Client: The target is a type II toxin-antitoxin system RelE/ParE family toxin from Flavobacteriaceae, possibly just one domain of it: MGFKVLMLREAVVELHVAECYFASKNLSREFLNDFARQLQFLKTTPYSFQVRYRGIRTLNFEQFNYSIHYKVDEEEVVIYRILNQRQNF

The starting nanobody, numbered sequentially along its chain, is: QVKLQQSGGGLVQPGGSLRLSCAASESISNFKRIGWYRQAPGNQRELVATIYLGDVLYYADSVKGRFTISRDNAKNTVYLQMNNLEPGDTAVYYCNLGRSLTTPSDGSYWGQGTQVTVSS

In silico complex, binder last:
């Protein structure tokens, strides 16, 4: 039994911006592969990662300086943001 | 060149359901973005639902909880199940498959469009 993963519009935009940025550096495939690896954790063990505040959890990319900010509700994971860690608020 | 053939629309009463299909001429497993858009007369085309990287879902707020996007890789077909339809869902629906993640403009393919009419 796995979790359904959804993205909010803001996260969709942020993922697109990052994909375009890394495409200019010939790294978009590697970036998206890292994202896909993190998605496997969200689909299977989303509770395993730190809660920061108000139920929001963060999951860091392995090879890129980015984090996925998400919540878990029943069997759904909702990705709120995909942010560069140096610009974490 | 990928060809997309849509089917499944029509006229339905409010509260009814329809299932849209979009059959591709080649494997859909290689597309990074699989989505449905709609356009009502006089309006801009809007994104309804998307599958990214085969697994991650997006739904517009107006359809969340009522619409479900899915796919069958063996049949190279994308589906949109539309439940509890409202008059505001009346539009031409388009499937779109893209090799880039989030932008339909470059390297993407459009179906011919399917009319959905919800009469009150």
């Amino acid at each position: 039994m796995g979790f359904k993963v959804l993205m909010l519009r803001e996260a969709v935009v942020e993922l697109h911006v990052a994909e375009c940025y890394f495409a200019s550096k010939n790294l978009s495939r590697e970036f998206l592969n890292d994202f896909a690896r993190q998605l496997q954790f969200l689909k299977t063990t989303p509770y395993s990662f730190q809660v920061r505040y108000r139920g929001i959890r963060t999951l860091n990319f392995e090879q890129f300086n980015y984090s996925i900010h998400y919540k878990v509700d029943e069997e759904e994971v909702v990705i709120y943001r995909i942010l560069n860690q140096r610009q974490n608020f | 060149q990928v060809k997309l053939q849509q089917s499944g629309g029509g006229l339905v009463q409010p509260g009814g359901s329809l299932r849209l299909s979009c059959a591709a001429s080649e494997s859909i497993s290689n597309f990074k973005r699989i989505g449905w858009y709609r356009q009502a007369p006089g309006n801009q085309r809007e994104l309804v639902a998307t599958i990214y990287l085969g697994d991650v879902l997006y739904y517009a707020d107006s359809v969340k909880g009522r619409f479900t996007i899915s796919r069958d890789n063996a049949k190279n077909t994308v589906y949109l199940q539309m439940n509890n339809l409202e008059p505001g869902d009346t539009a031409v629906y388009y499937c779109n498959l893209g090799r880039s993640l989030t932008t339909p403009s470059d390297g993407s393919y459009w179906g011919q469009g399917t009319q959905v009419t919800v009469s009150s």

Consultant: All structures and binding effects here come from calculation, not experiment.

Client: What does L57F do in the binder's CDR2?

Consultant: It is predicted to be tolerated, scoring level with the start, which remains the current lead. L57 lies against target K4, and its backbone hydrogen-bonds to those of target V5 and M7, pairing with a strand. Phenylalanine keeps all this and adds target L6, with no evident benefit.

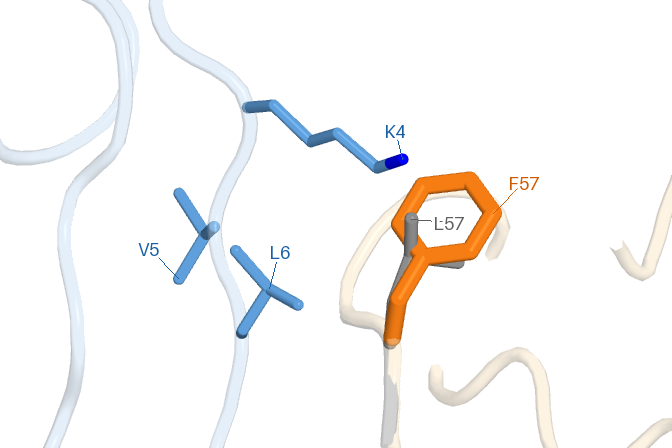
L57F beside target K4, V5 and L6, with the old side chain gray, the new one orange and target residues blue. Throughout, dashed lines are the polar contacts of just the one model drawn; the description keeps to bonds found in a majority of the models.

Client: And K32M/Y52R/L101I?

Consultant: That design scores far below the lead and is dropped. In the lead, CDR1's K32 touches target L32, CDR2's Y52 meets target M7 and V12, and CDR3's L101 rests on target L15 and E19. The variant has no reliable placement. Arginine may suit that nonpolar patch poorly, but no single replacement can be blamed.

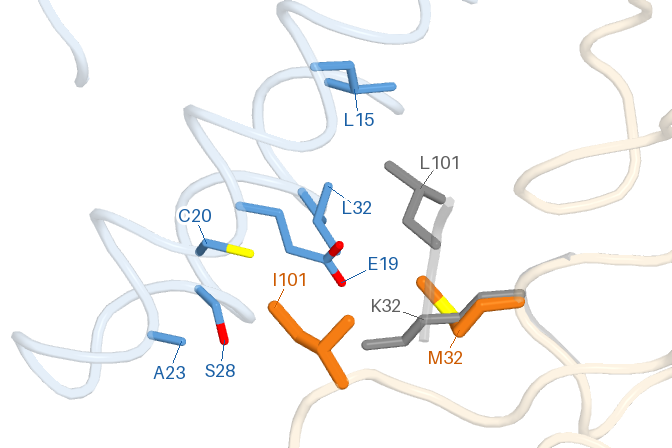
L101I and K32M, with the variant overlaid on the earlier pose, near target L15, E19, C20, A23, S28 and L32.

Client: What about T102D in CDR3?

Consultant: The calculation is indifferent, so T102 stays. Threonine touches target H16, and aspartate adds a hydrogen bond to it. However, binder L101 loses its backbone hydrogen bond to target E19, so the two changes may cancel.

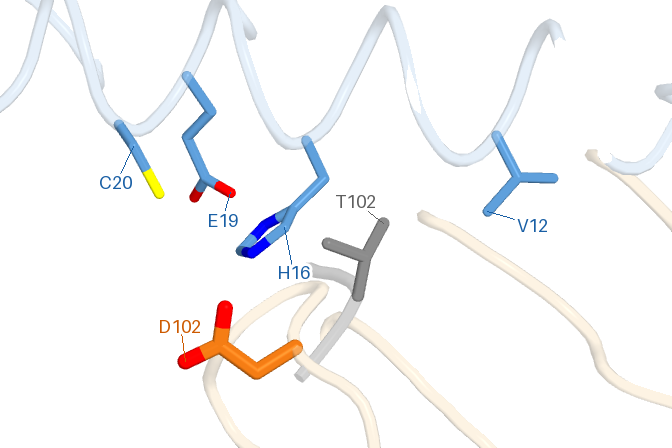
T102D with target V12, H16, E19 and C20.

Client: How does Y52Q/D55Q/Y59I fare?

Consultant: It is predicted to be severely damaging, and we keep the lead. These CDR2 replacements remove the ring against target M7 and V12, the charge that pairs with target K43, and the ring against target L6. Any of those losses could matter, and the model cannot place this binder with confidence.

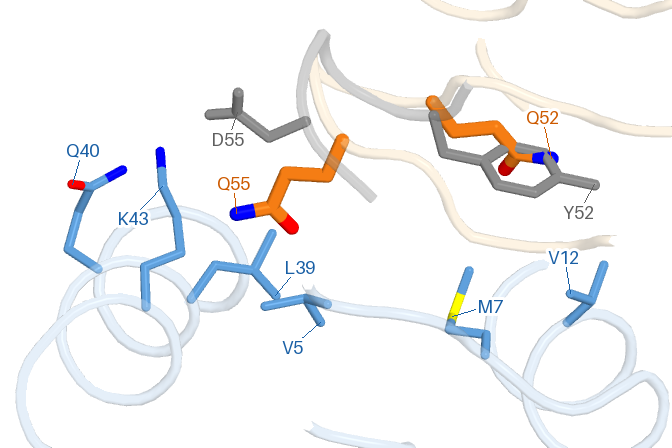
D55Q and Y52Q, with the variant superimposed on the earlier pose, near target V5, M7, V12, L39, Q40 and K43.

Client: And D55E alone?

Consultant: It scores about the same, and D55 is retained. The longer acid preserves the salt bridge to target K43 and reaches target Q40 with a hydrogen bond, while binder L101 loses its backbone bond to target E19. Either acid seems to serve.

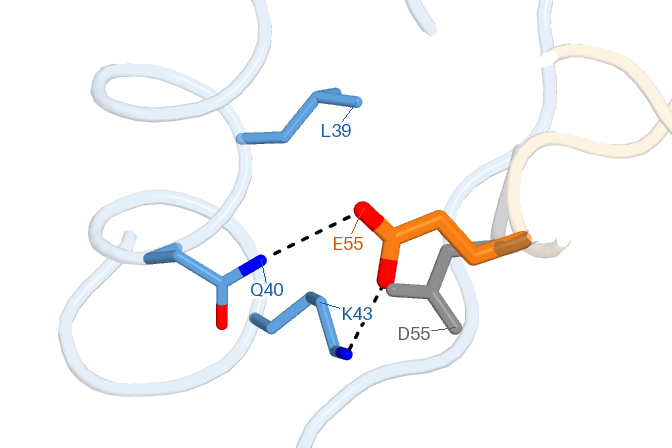
D55E with target L39, Q40 and K43.

Client: What happens with Y52W/L53Q/T103I?

Consultant: The calculation strongly disfavors it, leaving the lead unchanged. In the lead, CDR2's L53 sits against target F35, while CDR3's T103 only grazes target H16. A bulkier ring at 52 could crowd the interface, and glutamine could suit F35 poorly, but without a trustworthy pose these remain guesses.

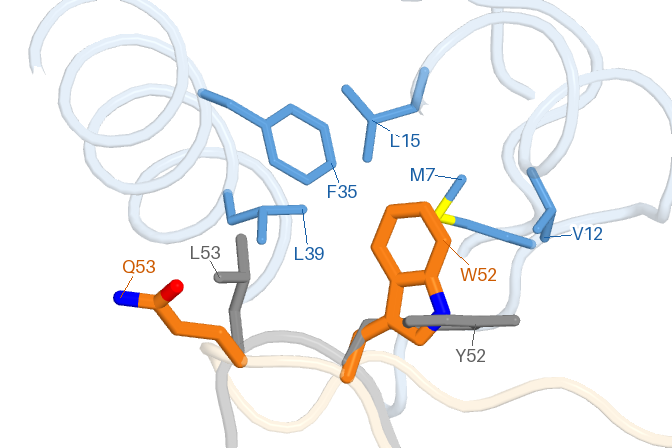
Y52W and L53Q with target M7, V12, L15, F35 and L39.

Client: What about V56A in CDR2?

Consultant: It is predicted to bind more tightly and becomes the current lead. Valine touches target V5, M7 and L39, and alanine keeps the latter two. Binder Y52 trades target M7 for H16, and binder D55 gains a hydrogen bond to target Q40. The smaller side chain may let the loop settle more comfortably on this hydrophobic surface.

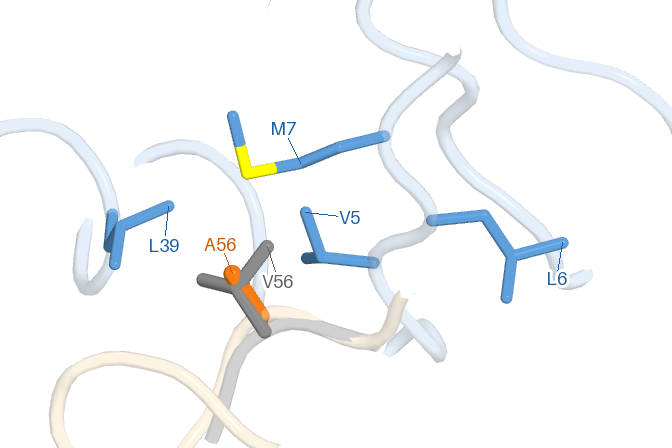
V56A with target V5, L6, M7 and L39.

Client: Building on that, L57F/Y58I/L101N?

Consultant: It scores far below the lead and is set aside, with no dependable pose. In the lead, CDR2's Y58 covers target R9 and V12 and hydrogen-bonds to R9, while L101 contacts target L15, E19 and L32. Since L57F was tolerated earlier, suspicion falls on losing the ring at 58, making 101 polar, or both.

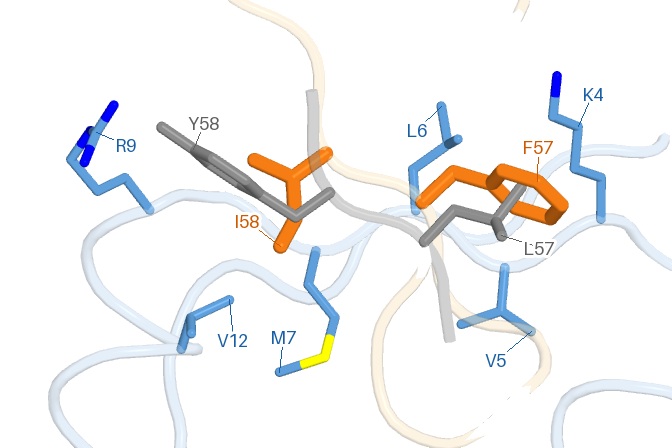
L57F and Y58I with target K4, V5, L6, M7, R9 and V12.

Client: Does I28L in CDR1 change anything?

Consultant: It is predicted to be neutral, so I28 stays. Neither side chain makes lasting contact with the target. Binder L101 loses its contact with target E19, apparently at little cost.

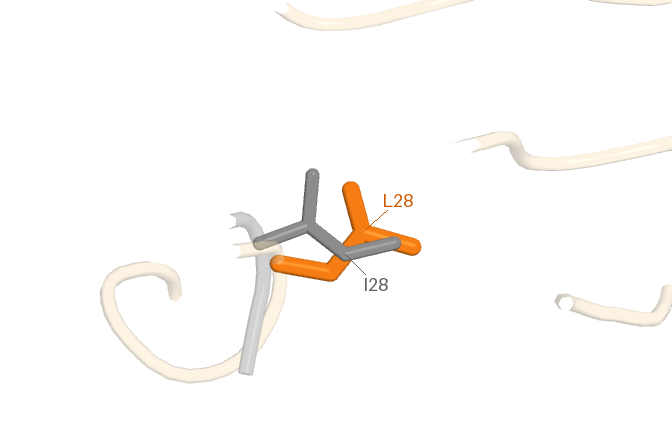
I28L, with no target residue near enough to be drawn.

Client: And L101M?

Consultant: It is predicted to bind more weakly, and we keep leucine. Methionine retains target L15, E19 and L32 and adds side-chain contact with H16 and a backbone hydrogen bond to E19. Elsewhere, binder L53 exchanges target F35 for L32, and binder D55 loses its hydrogen bond to target Q40. Despite some new contacts, the longer, more flexible chain may disturb the overall fit.

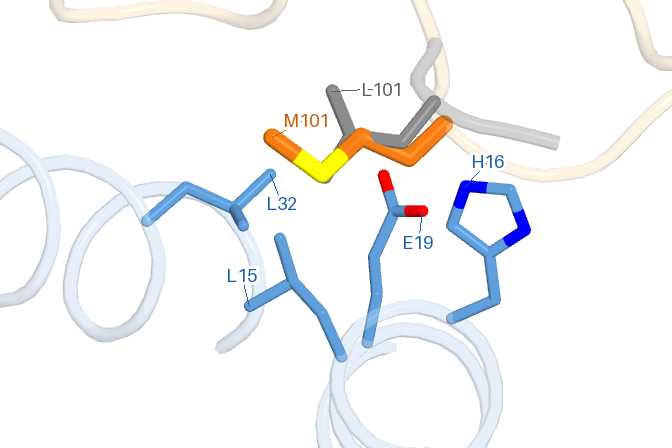
L101M with target L15, H16, E19 and L32.

Client: What does L53V do?

Consultant: It is favored by the calculation and takes over as the current lead. Leucine touches target F35 and L39, whereas valine touches target L32, and binder A56 now reaches F35. Shortening this hydrophobic side chain plausibly lets the loop fit the helix better, even though binder D55 gives up its hydrogen bond to target Q40.

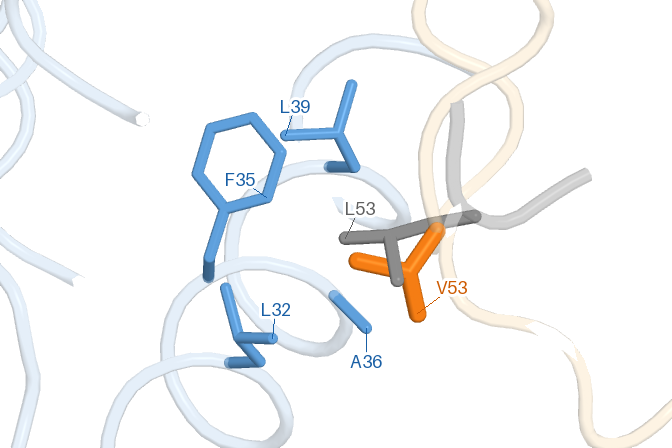
L53V with target L32, F35, A36 and L39.

Client: Next, L57K?

Consultant: It scores below the lead and is not kept. The backbone pairing with target V5 and M7 survives, but leucine's contacts with target K4 and L6 disappear, and binder A56 loses target F35. A positive charge beside target K4 is probably less suitable than an uncharged surface.

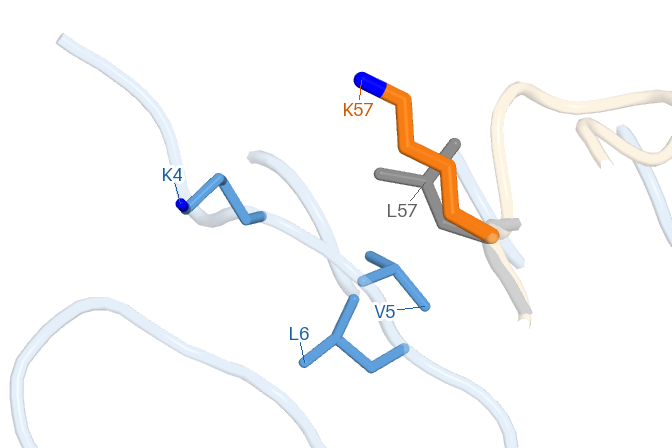
L57K with target K4, V5 and L6.

Client: How about Y58N?

Consultant: It is predicted to bind far more weakly, so tyrosine stays. Asparagine hydrogen-bonds to the backbone of target M7 but no longer covers target R9 and V12. Binder Y52 also loses target H16, and V53 loses target L32. A new salt bridge from binder K32 to target E19 does not compensate, which suggests that the broad ring matters.

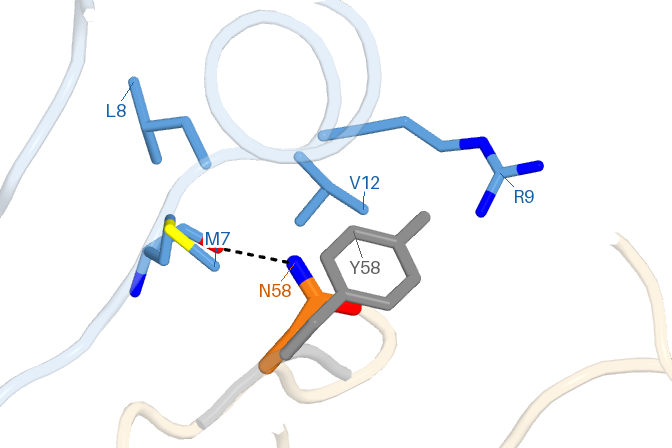
Y58N with target M7, L8, R9 and V12.

Client: And G54L in CDR2?

Consultant: The calculation disfavors it heavily, and the lead stands. Glycine only brushes target A36, L39 and K43. Leucine rests against the first two and makes a backbone hydrogen bond to K43, but binder D55 loses its salt bridge, V53 loses target L32 and A56 loses target F35. The added bulk seems to displace its neighbors.

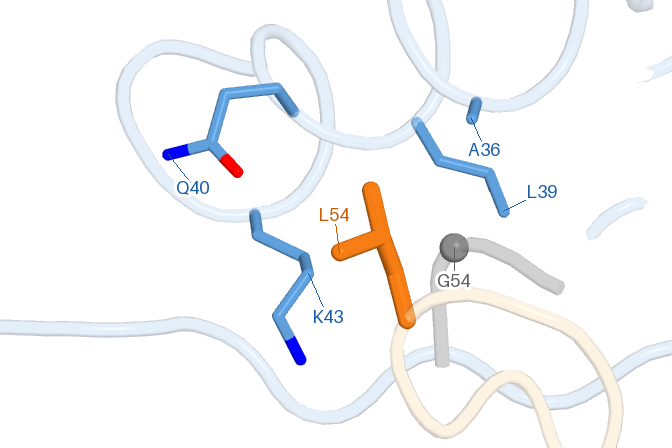
G54L with target A36, L39, Q40 and K43.

Client: What about Y58F?

Consultant: It is predicted to be tolerated, with no clear gain, so the lead keeps Y58. Phenylalanine still covers target R9 and V12 and also touches L8. Together with the asparagine result, this suggests that the ring matters and the hydroxyl is dispensable.

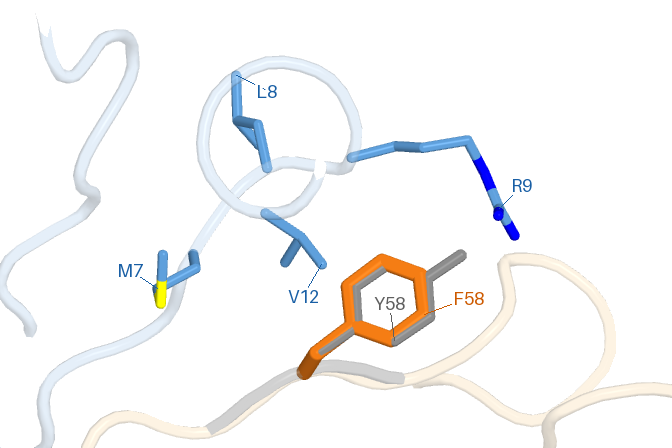
Y58F with target M7, L8, R9 and V12.

Client: And G54A?

Consultant: It scores far below the lead, and glycine stays. Alanine makes the same new contacts as leucine, and again binder V53 loses target L32 and A56 loses target F35. The salt bridge survives, so its loss cannot explain both results. More likely, the loop needs glycine's tiny size or backbone freedom.

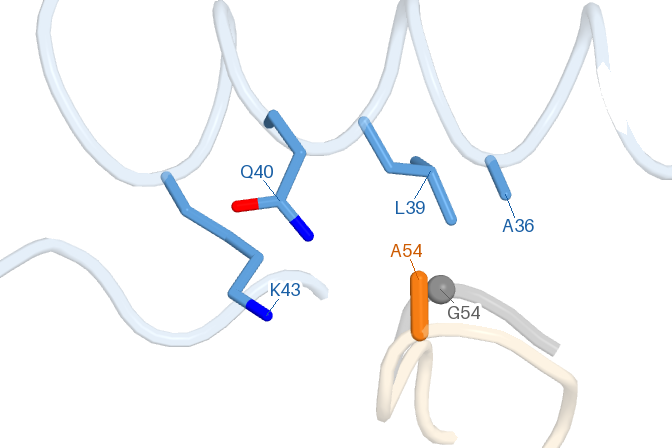
G54A with target A36, L39, Q40 and K43.

Client: What does L101G do?

Consultant: It is predicted to be very damaging and is discarded. Leucine lies against target L15, H16, E19 and L32, while glycine offers only a backbone hydrogen bond to E19. That presumably leaves a gap where the hydrophobic side chain anchored CDR3.

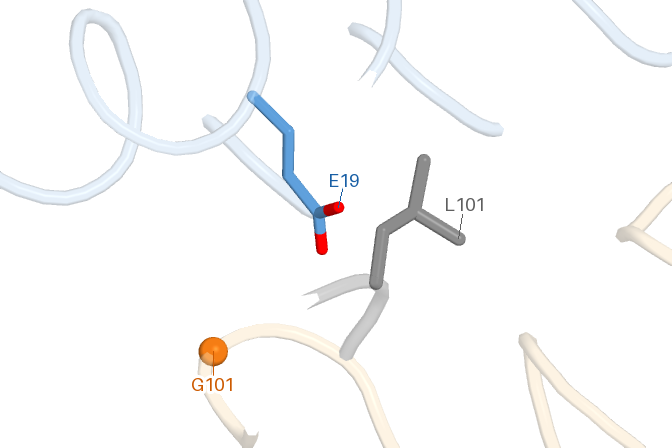
L101G, with the old binder overlaid on the new pose, beside target E19.

Client: And K32N/L57Y/P104S?

Consultant: This design is predicted to be advantageous and becomes the current lead. Binder N32 still touches target L32. Y57 keeps target K4 and the backbone pairing but loses L6, and CDR3's position 104 has no persistent target contact before or after. Binder Y52 regains target M7. These modest shifts do not clearly explain the gain, and no replacement can be credited individually.

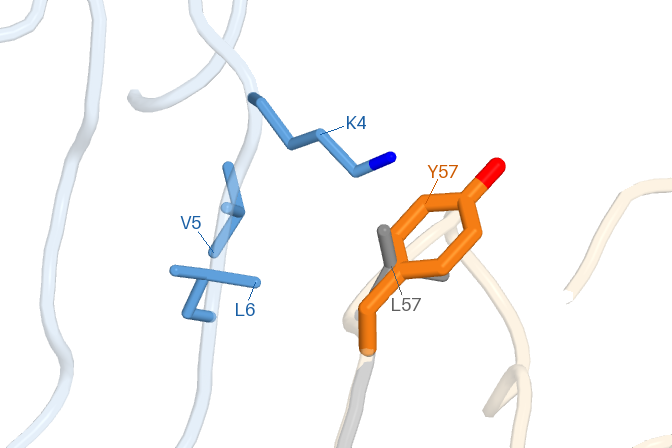
L57Y with target K4, V5 and L6.

Client: Which design is best overall?

Consultant: That last one, carrying K32N/L53V/V56A/L57Y/P104S. It scores far above the start, and its interface is predicted with confidence. Its sequence is: QVKLQQSGGGLVQPGGSLRLSCAASESISNFNRIGWYRQAPGNQRELVATIYVGDAYYYADSVKGRFTISRDNAKNTVYLQMNNLEPGDTAVYYCNLGRSLTTSSDGSYWGQGTQVTVSS

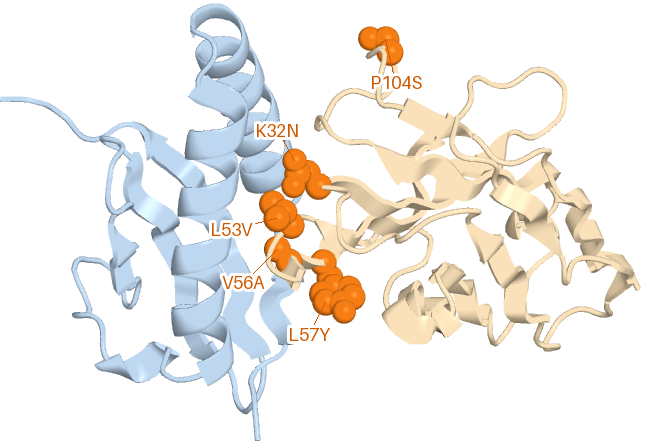
The whole final complex, with the target pale blue, the binder pale orange and side chains that differ from the start as orange spheres.

Client: So what does this target want from a binder?

Consultant: The predictions favor an interface carried mainly by CDR2. Position 57 pairs its backbone with target V5 and M7 and accepts leucine or an aromatic side chain beside target K4. Position 58 needs a ring over target R9 and V12. Compact hydrophobic residues, valine at 53 and alanine at 56, suit the surface formed by target M7, L32, F35 and L39, with glycine at 54 and an acid at 55 facing target K43. Binder Y52 spans target M7, V12, L15 and H16, and Y59 meets target L6, though neither is tested alone. In CDR3, leucine is preferred at 101, against target L15, H16, E19 and L32.

The calculations argue against adding a side chain at 54, putting lysine at 57, losing the ring at 58, or swapping L101 for glycine or methionine. Extra contacts are not enough if they unsettle the neighboring residues.